# Variants of a minibinder against a fungal enoyl reductase domain protein

The target was an enoyl reductase (ER) domain-containing protein from leotiomyceta, or possibly one domain of it. Its site consisted mainly of helices and loops, with exposed leucines among polar and charged side chains.

Target sequence: MATTKALVNIHPGLAEVQDIPVPELEPGYIRVRPTAWAINPDDAYHLGLEGEESCPGTVIGTDYAGVVVEVGPGVERDFKVGDRIAGGVVGQNVLRKHDGAFAHLIHVQGDIQMKIPDRMADEDAATQGVALITMGVGLYQHLHLPLPDASAKESFPVFIYGGSTAMGIAAIQFAKLSGATVITTSSPANADYVKSFGADHVLDYKSEALVDDILRLAGGPLLHVFDTHPNLTSITTSAAILQKSPSAIYIALNPGLEREVKRLNPDVTAESILAYSATGNPWMYENKFYEAVPADFAFQKKFAKVAEKLFQQGLLKPARVYLNRGGSGFEGIVKGLVDIKEGRVSGGKLVYTRE

The binder was a helical design of 88 residues.

Starting sequence: MSEAEREERLNQRRKRALKRQLEELLAAVQAERAKYPDPGSADAKRLDMAIEILQGLLKELPTANPEQAPDVKSTYKQILANYEANFV

Predicted starting complex, target first:
Amino acid sequence: MATTKALVNIHPGLAEVQDIPVPELEPGYIRVRPTAWAINPDDAYHLGLEGEESCPGTVIGTDYAGVVVEVGPGVERDFKVGDRIAGGVVGQNVLRKHDGAFAHLIHVQGDIQMKIPDRMADEDAATQGVALITMGVGLYQHLHLPLPDASAKESFPVFIYGGSTAMGIAAIQFAKLSGATVITTSSPANADYVKSFGADHVLDYKSEALVDDILRLAGGPLLHVFDTHPNLTSITTSAAILQKSPSAIYIALNPGLEREVKRLNPDVTAESILAYSATGNPWMYENKFYEAVPADFAFQKKFAKVAEKLFQQGLLKPARVYLNRGGSGFEGIVKGLVDIKEGRVSGGKLVYTRE
Amino acid sequence: MSEAEREERLNQRRKRALKRQLEELLAAVQAERAKYPDPGSADAKRLDMAIEILQGLLKELPTANPEQAPDVKSTYKQILANYEANFV
């Protein structure tokens, strides 16, 4: 049986390189040789989970770019061997232990992946996988923004909490293409970075006038809030700025605090999402089982094409890349997981080349 | 002391630690709230909401089971997380 090297969750906080079997290629799947990997905060978070929440024996990683080496039956997209593609996978999923991105050979759900534009480097494309899935589920399926349109005119405000996060910079760009006036938050140190992605107003989340400024800039209470980093400040700000209406929607990227928004402002729709819902398989998160969501997967197949076209047209920019900090390959990734856990990364994504 | 008694003592120590952390955060939010003399201002109202959340969590803590109810555990964890240190 053929094997591949992979970065595997051994126990809380410990990742090691192991040789693992290459599984049979499932229908709908593509076999990919990664050339670059990016770290998402959830990669470090899941590695640190203890007890029944831990993910031992699972391949780590959620973001990649690479080259197609085999296309399984049932892939509807026109992918060919040799194509450069990028996208997201569910790493550290105890229900499918081999699905993580940090391996020398991986299997991905083919129809939700993106072809890399000829002019885009693999290292830049590797930053986009989970972010694009999160935008599809979060901004369009759940927040109900109009689909991206390069000719859209500004006609409504959106508040995005956490503008300098990888999810925040993606949300800013997509919301602008949906016709939004984007009001967002960041630290002062990251304000120029956030503005460079098209944010109309960047506020300091520590400002003593945060709610008043949002309401003034928006022209009153809002209908759309996207919270990339739920915390006490973000949920109380969101509850205070949203209209008292079932048409007002709060979407969080982590479950837990959306119910406090609902309690403080009972008329709104307050929900959380996990991008894993769009990947076509069931998953575990914090020892909780989540069923596959066929509607999210079906939407993501369409949204992947939209995102791909926008990148081809030069209408979307990737996150800032911090390339090979601490080294390339799996050795670099292990150090990068520590750097993210320790809070040493801001205003960009850690990216590692295979070599 | 039985194993059941030992487990209960550990659980009570965990709850006391959570209570202390919540009380410290509540005191900090109340100090910030005191800077806004107009109770009708939007930011005063936001801080009143924060106080309400923290007081509710403190009221619920004696009967809560943060280690065995994942949604409850997630709430305390996210409220107490120091995200400011990660963004400075």

All structures and outcomes were computed, and none was tested by experiment. Each candidate was built from and compared with the working design, the best one up to that point.

## E52Y, I53D and F87Q

In binder helix 2, Glu52 formed a salt bridge with target Arg263, and Ile53 lay against target Leu232, Ile235, Glu260 and Leu264. Phe87, in helix 3, contacted target Tyr205 and His229. With E52Y, I53D and F87Q together, predicted binding dropped sharply, and the changes were discarded. The candidate could not be placed reliably on the target. A charge among nonpolar residues at position 53 was a plausible cause, although no change was isolated.

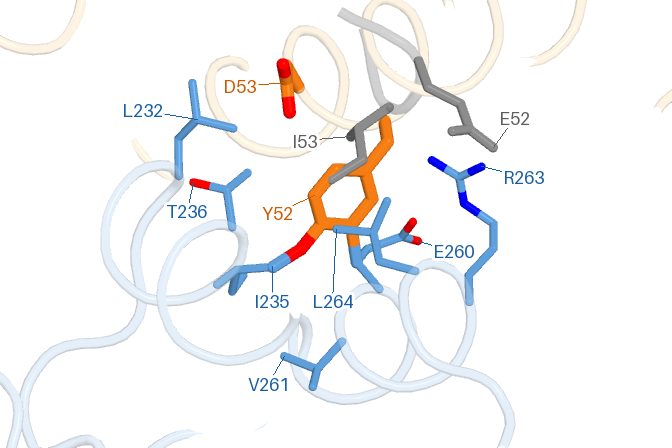
Binder changes I53D and E52Y (old side chains gray, new ones orange) are shown with target residues in blue, including Leu232, Ile235 and Arg263. Dashes in these pictures mark polar contacts in a single prediction; the text counts only contacts that most of the models share.

## R46M

Binder Arg46, in helix 2, contacted target Val211, Thr236 and Thr237 and hydrogen-bonded to Thr236. Modelled binding with R46M worsened greatly, so arginine stayed. No dependable binding geometry emerged, perhaps because methionine could not replace the polar contact.

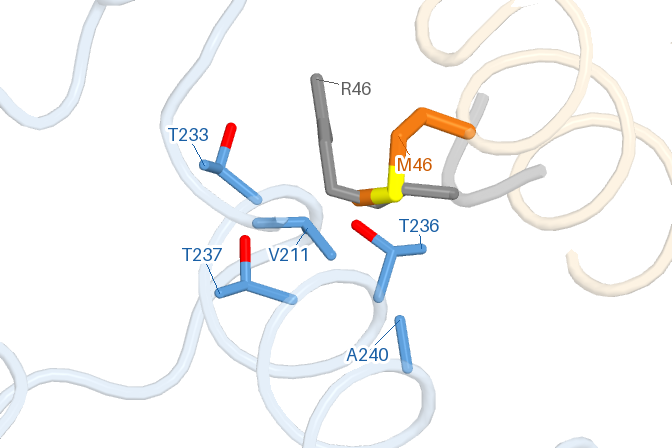
R46M is shown with target Val211, Thr236 and Thr237.

## L25P, D43L and T75V

Binder Leu25, in helix 1, grazed target Leu232. Asp43, in helix 2, hydrogen-bonded to the backbone of target Leu210, Val211 and Asp212, while Thr75, in helix 3, touched target Leu257 and hydrogen-bonded to Arg259. Under L25P, D43L and T75V, the computed interface became much weaker, and the set was rejected.

Pro25 made no lasting contact, Leu43 touched only target Glu208, and Val75 rested against target Gly256, Leu257 and Arg259. Both the lost hydrogen bonds and a proline within a helix may have contributed.

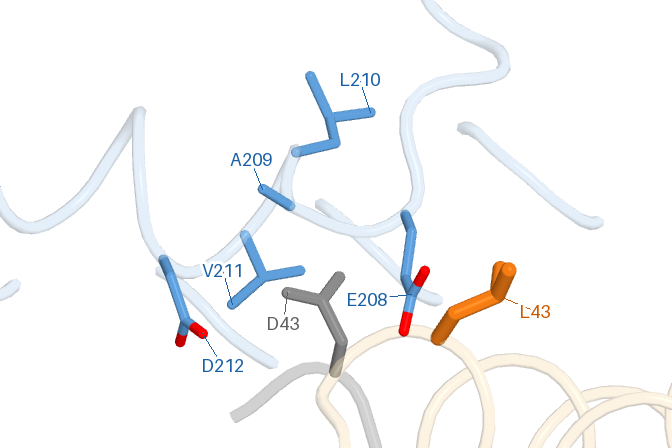
D43L is shown with the target stretch from Glu208 to Asp212.

## I79V

Binder Ile79, in helix 3, sat against target Leu232 and Leu257. The I79V variant's predicted hold was far firmer, and it became the working design.

Val79 only brushed target Leu257, and the binder shifted. Binder Arg14 gained a salt bridge with target Glu52, while binder Lys77 and Asn82 settled against target Glu286 and Leu232, respectively. Packing was lost at target Glu208, Val211 and Ala240. Removing a methylene group probably allowed a better overall fit, since valine itself made little contact.

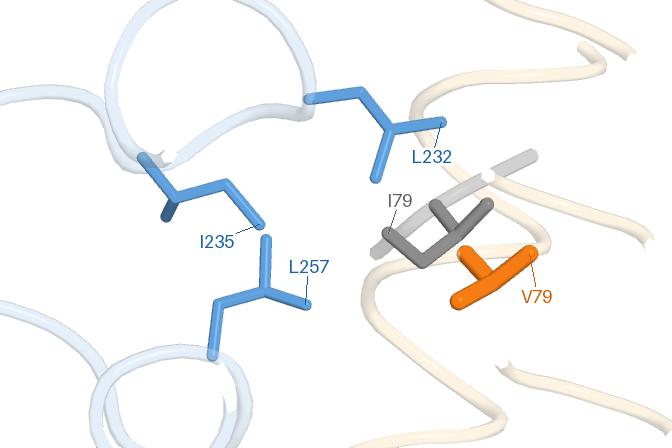
I79V is shown with target Leu232, Ile235 and Leu257.

## I53V, K73F and T75D

Binder Ile53 now rested on target Glu260. In helix 3, Lys73 paired with target Glu53, and Thr75 hydrogen-bonded to the backbone of target Gly256. Together, I53V, K73F and T75D made for a much worse predicted binder and were not kept.

The binder moved again. Val53 touched target Leu232, Glu260 and Leu264, Phe73 found no stable partner, and Asp75 paired with target Arg259 but lay near the like-charged Glu260. Salt bridges to target Glu52 and Glu53 disappeared, and binder Glu32 and Asp43 approached target Glu208 and Asp212. Poorer charge matching across the set was a likely explanation.

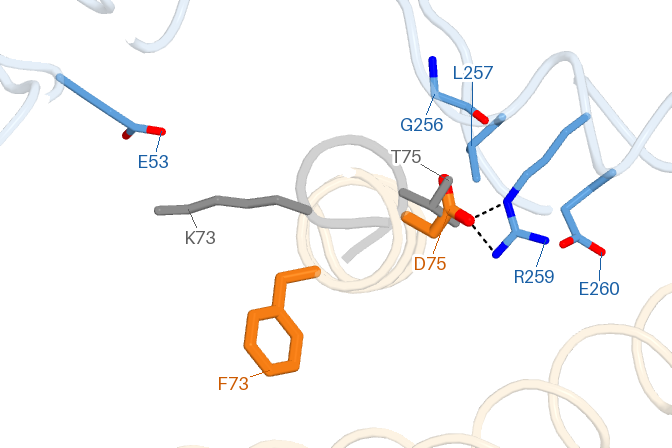
T75D and K73F are shown with target Glu53, Gly256, Arg259 and Glu260.

## L57D

Binder Leu57, in helix 2, made only marginal contact with target Arg259. Given L57D, expected binding fell steeply, and leucine was retained. The variant had no reliable placement. So slight a contact did not explain the loss; aspartate may instead have disturbed packing between the binder's own helices.

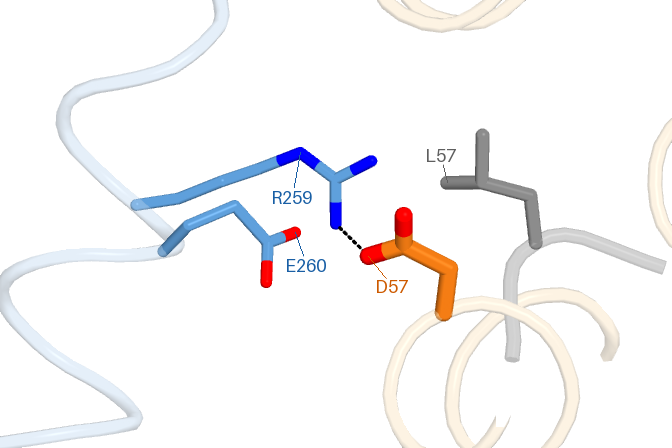
L57D is shown with target Arg259 and Glu260.

## I53R

I53R replaced the binder isoleucine that lay against target Glu260. Computed binding worsened severely, and the change was dropped. No trustworthy complex was obtained. Although arginine could in principle pair with Glu260, its long, charged side chain probably fitted poorly near target Leu232, Arg259 and Arg263.

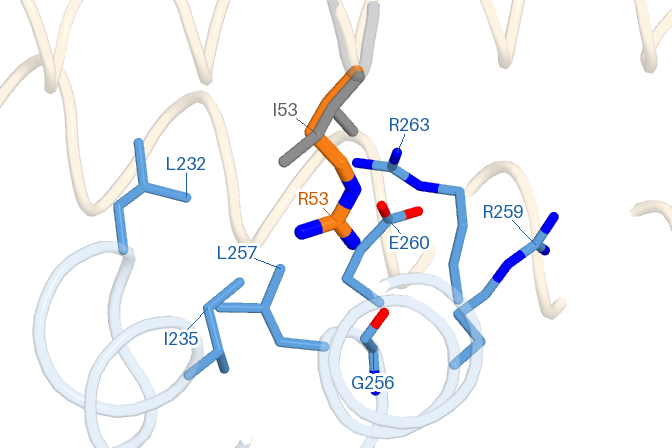
I53R is overlaid on the earlier design's pose, with target Leu232, Arg259, Glu260 and Arg263.

## L10N

Binder Leu10, in helix 1, skimmed target Glu52. Under L10N, the modelled interface became neither clearly stronger nor weaker, so the working design stood. Asn10 made no persistent contact, while binder Arg13 gained a salt bridge with target Glu52. Position 10 appeared peripheral.

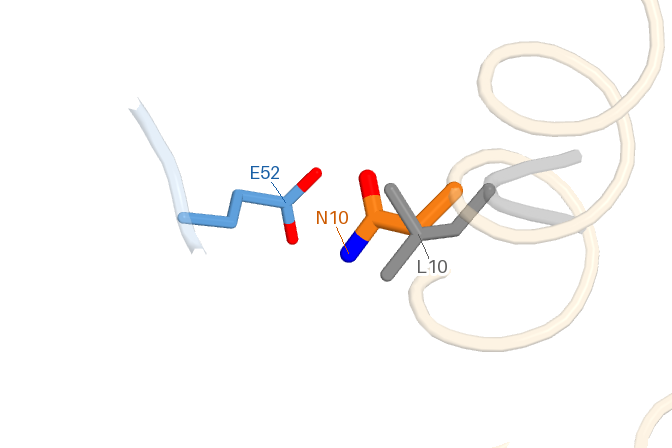
L10N is shown with target Glu52.

## R46Q

Since the shift that accompanied I79V, binder Arg46 had lain against target Leu232. Judged against the working design, the R46Q variant's predicted grip was firmer, and the change was carried forward. Gln46 hydrogen-bonded to target Thr233. This suggested that the position favored a polar group able to reach a nearby threonine, consistent with the earlier methionine result.

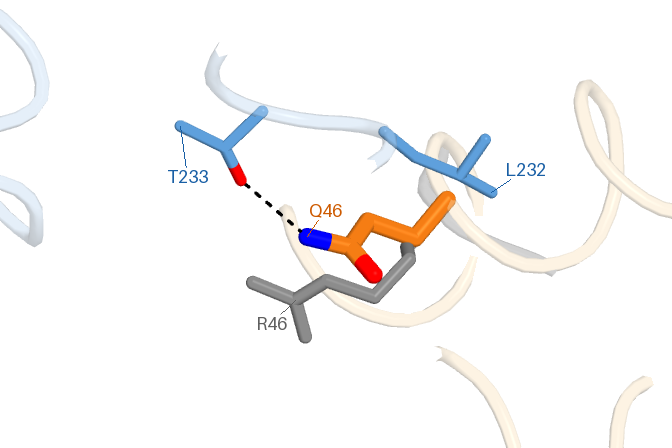
R46Q is shown with target Leu232 and Thr233.

## M49L, P70H and Q78L

Binder Met49, in helix 2, contacted target Leu232, Ile235, Thr236 and Leu264. In helix 3, Pro70 grazed target Lys288, and Gln78 touched target Gly256 and Leu257 while hydrogen-bonding to the Pro255 backbone. M49L, P70H and Q78L made for a better predicted binder, and all were adopted.

Leu49 lay against target Leu232, and Leu78 against target Gly256 and Leu257. His70 hydrogen-bonded to the backbone of target Glu286 and leaned on Lys288, which also gained a salt bridge with binder Glu67. The gain may have come from these polar contacts, the nonpolar match at Leu257 or the removal of a helical proline, but the contributions could not be separated.

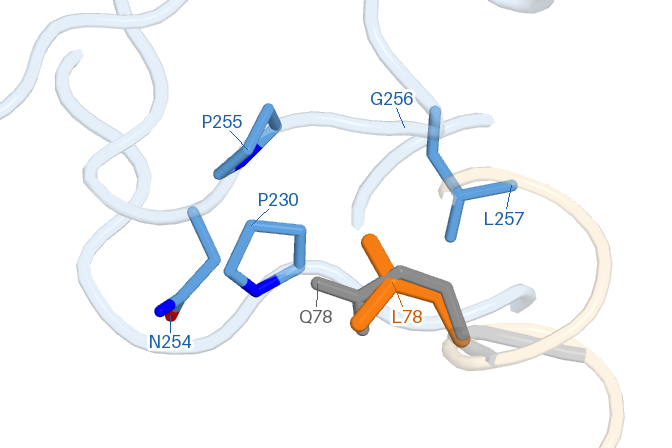
Q78L is shown with target Pro255, Gly256 and Leu257.

## R14Y

Binder Arg14, in helix 1, formed a salt bridge with target Glu52. Given R14Y, predicted binding stayed about level, and arginine remained. Tyr14 had no steady partner, and binder Glu67 and Lys73 also lost their salt bridges. These pairs may have contributed little, as is common for charges exposed to water.

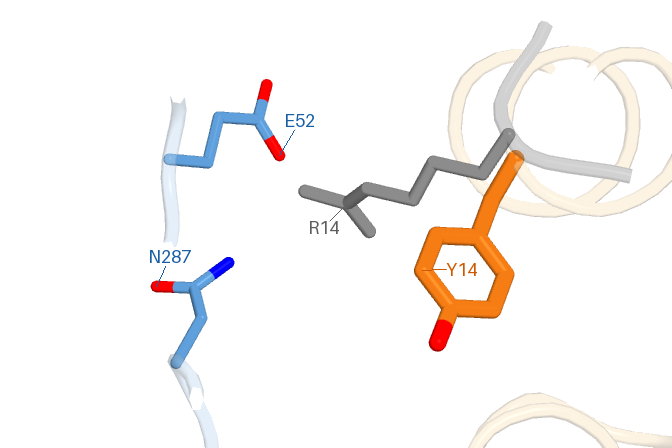
R14Y is shown with target Glu52 and Asn287.

## S74F

Binder Ser74, in helix 3, lightly touched target Pro255, Gly256 and Glu286. Modelled binding with S74F held roughly steady, and the change was not adopted. Phe74 packed against target Pro255, Tyr285, Glu286 and Lys288, and binder Asp71 paired with that lysine. However, binder Lys77 lost its hydrogen bond to target Tyr45 and its packing against Glu286, so gains and losses may have cancelled.

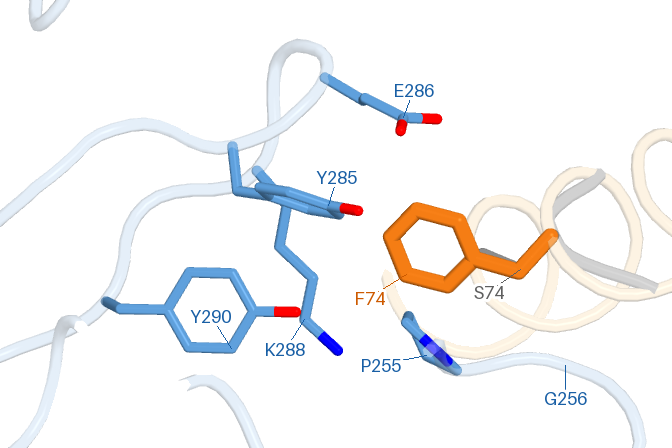
S74F is shown with target Pro255, Tyr285, Glu286 and Lys288.

## E52R

Binder Glu52 lay against target Arg263 and formed a salt bridge with it. Under E52R, the computed interface was about as strong as before, and glutamate was kept. Arg52 still packed against Arg263 despite their like charges, suggesting that charge pairing mattered little here.

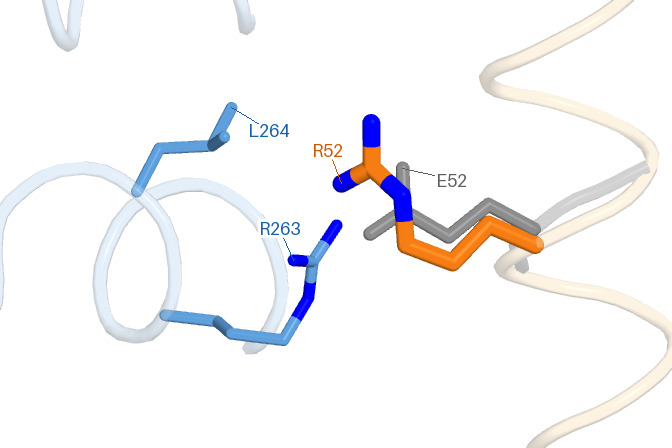
E52R is shown with target Arg263 and Leu264.

## T75W

Binder Thr75 sat against target Gly256 and hydrogen-bonded to its backbone. The T75W variant's predicted hold was far looser than that of the working design, and it was rejected. Trp75 spread across target Gly256, Leu257, Arg259 and Glu260 without that hydrogen bond, and binder Glu52 no longer packed against target Arg263. The ring was probably too bulky for a close approach to the loop.

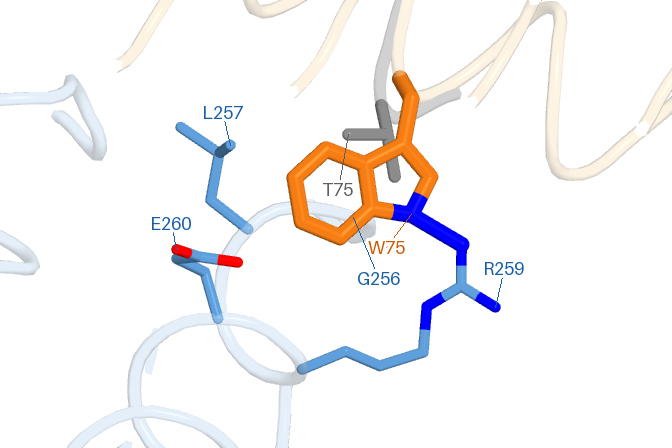
T75W is shown with target Gly256, Leu257, Arg259 and Glu260.

## The resulting design

The best design overall carried R46Q, M49L, P70H, Q78L and I79V. Its interface was modelled with confidence, and its predicted binding was far better than that of the starting design.

Final sequence: MSEAEREERLNQRRKRALKRQLEELLAAVQAERAKYPDPGSADAKQLDLAIEILQGLLKELPTANPEQAHDVKSTYKLVLANYEANFV

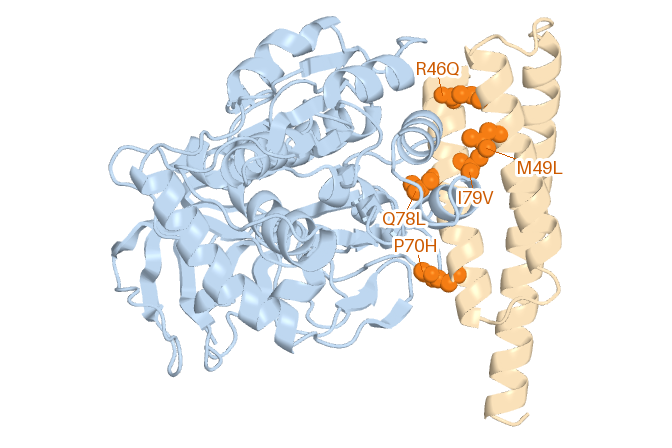
The final complex is shown with the target pale blue, the binder pale orange and side chains that differ from the start as orange spheres.

## What the target favored

The predictions favored binder helices 2 and 3 lying across target Leu232 and the stretch from Gly256 to Glu260. Medium-sized nonpolar side chains at binder positions 49, 53 and 78 supplied the packing, and valine was preferred to isoleucine at 79. Neutral polar side chains supplied hydrogen bonds: binder Gln46 to target Thr233, and binder Thr75 and Asn82 to the backbones of target Gly256 and Leu232. Binder His70 and Lys77 extended the interface toward target Glu286.

The predictions disfavored arginine at binder position 53, aspartate at 57, methionine at 46 and tryptophan at 75. Other replacements at 53 and 75, and proline at 25, also fared poorly but were seen only in combinations. Positions 10, 14, 52 and 74 tolerated the changes tried without benefit. Overall, the models favored close fit and well-placed hydrogen bonds over added bulk or any single salt bridge.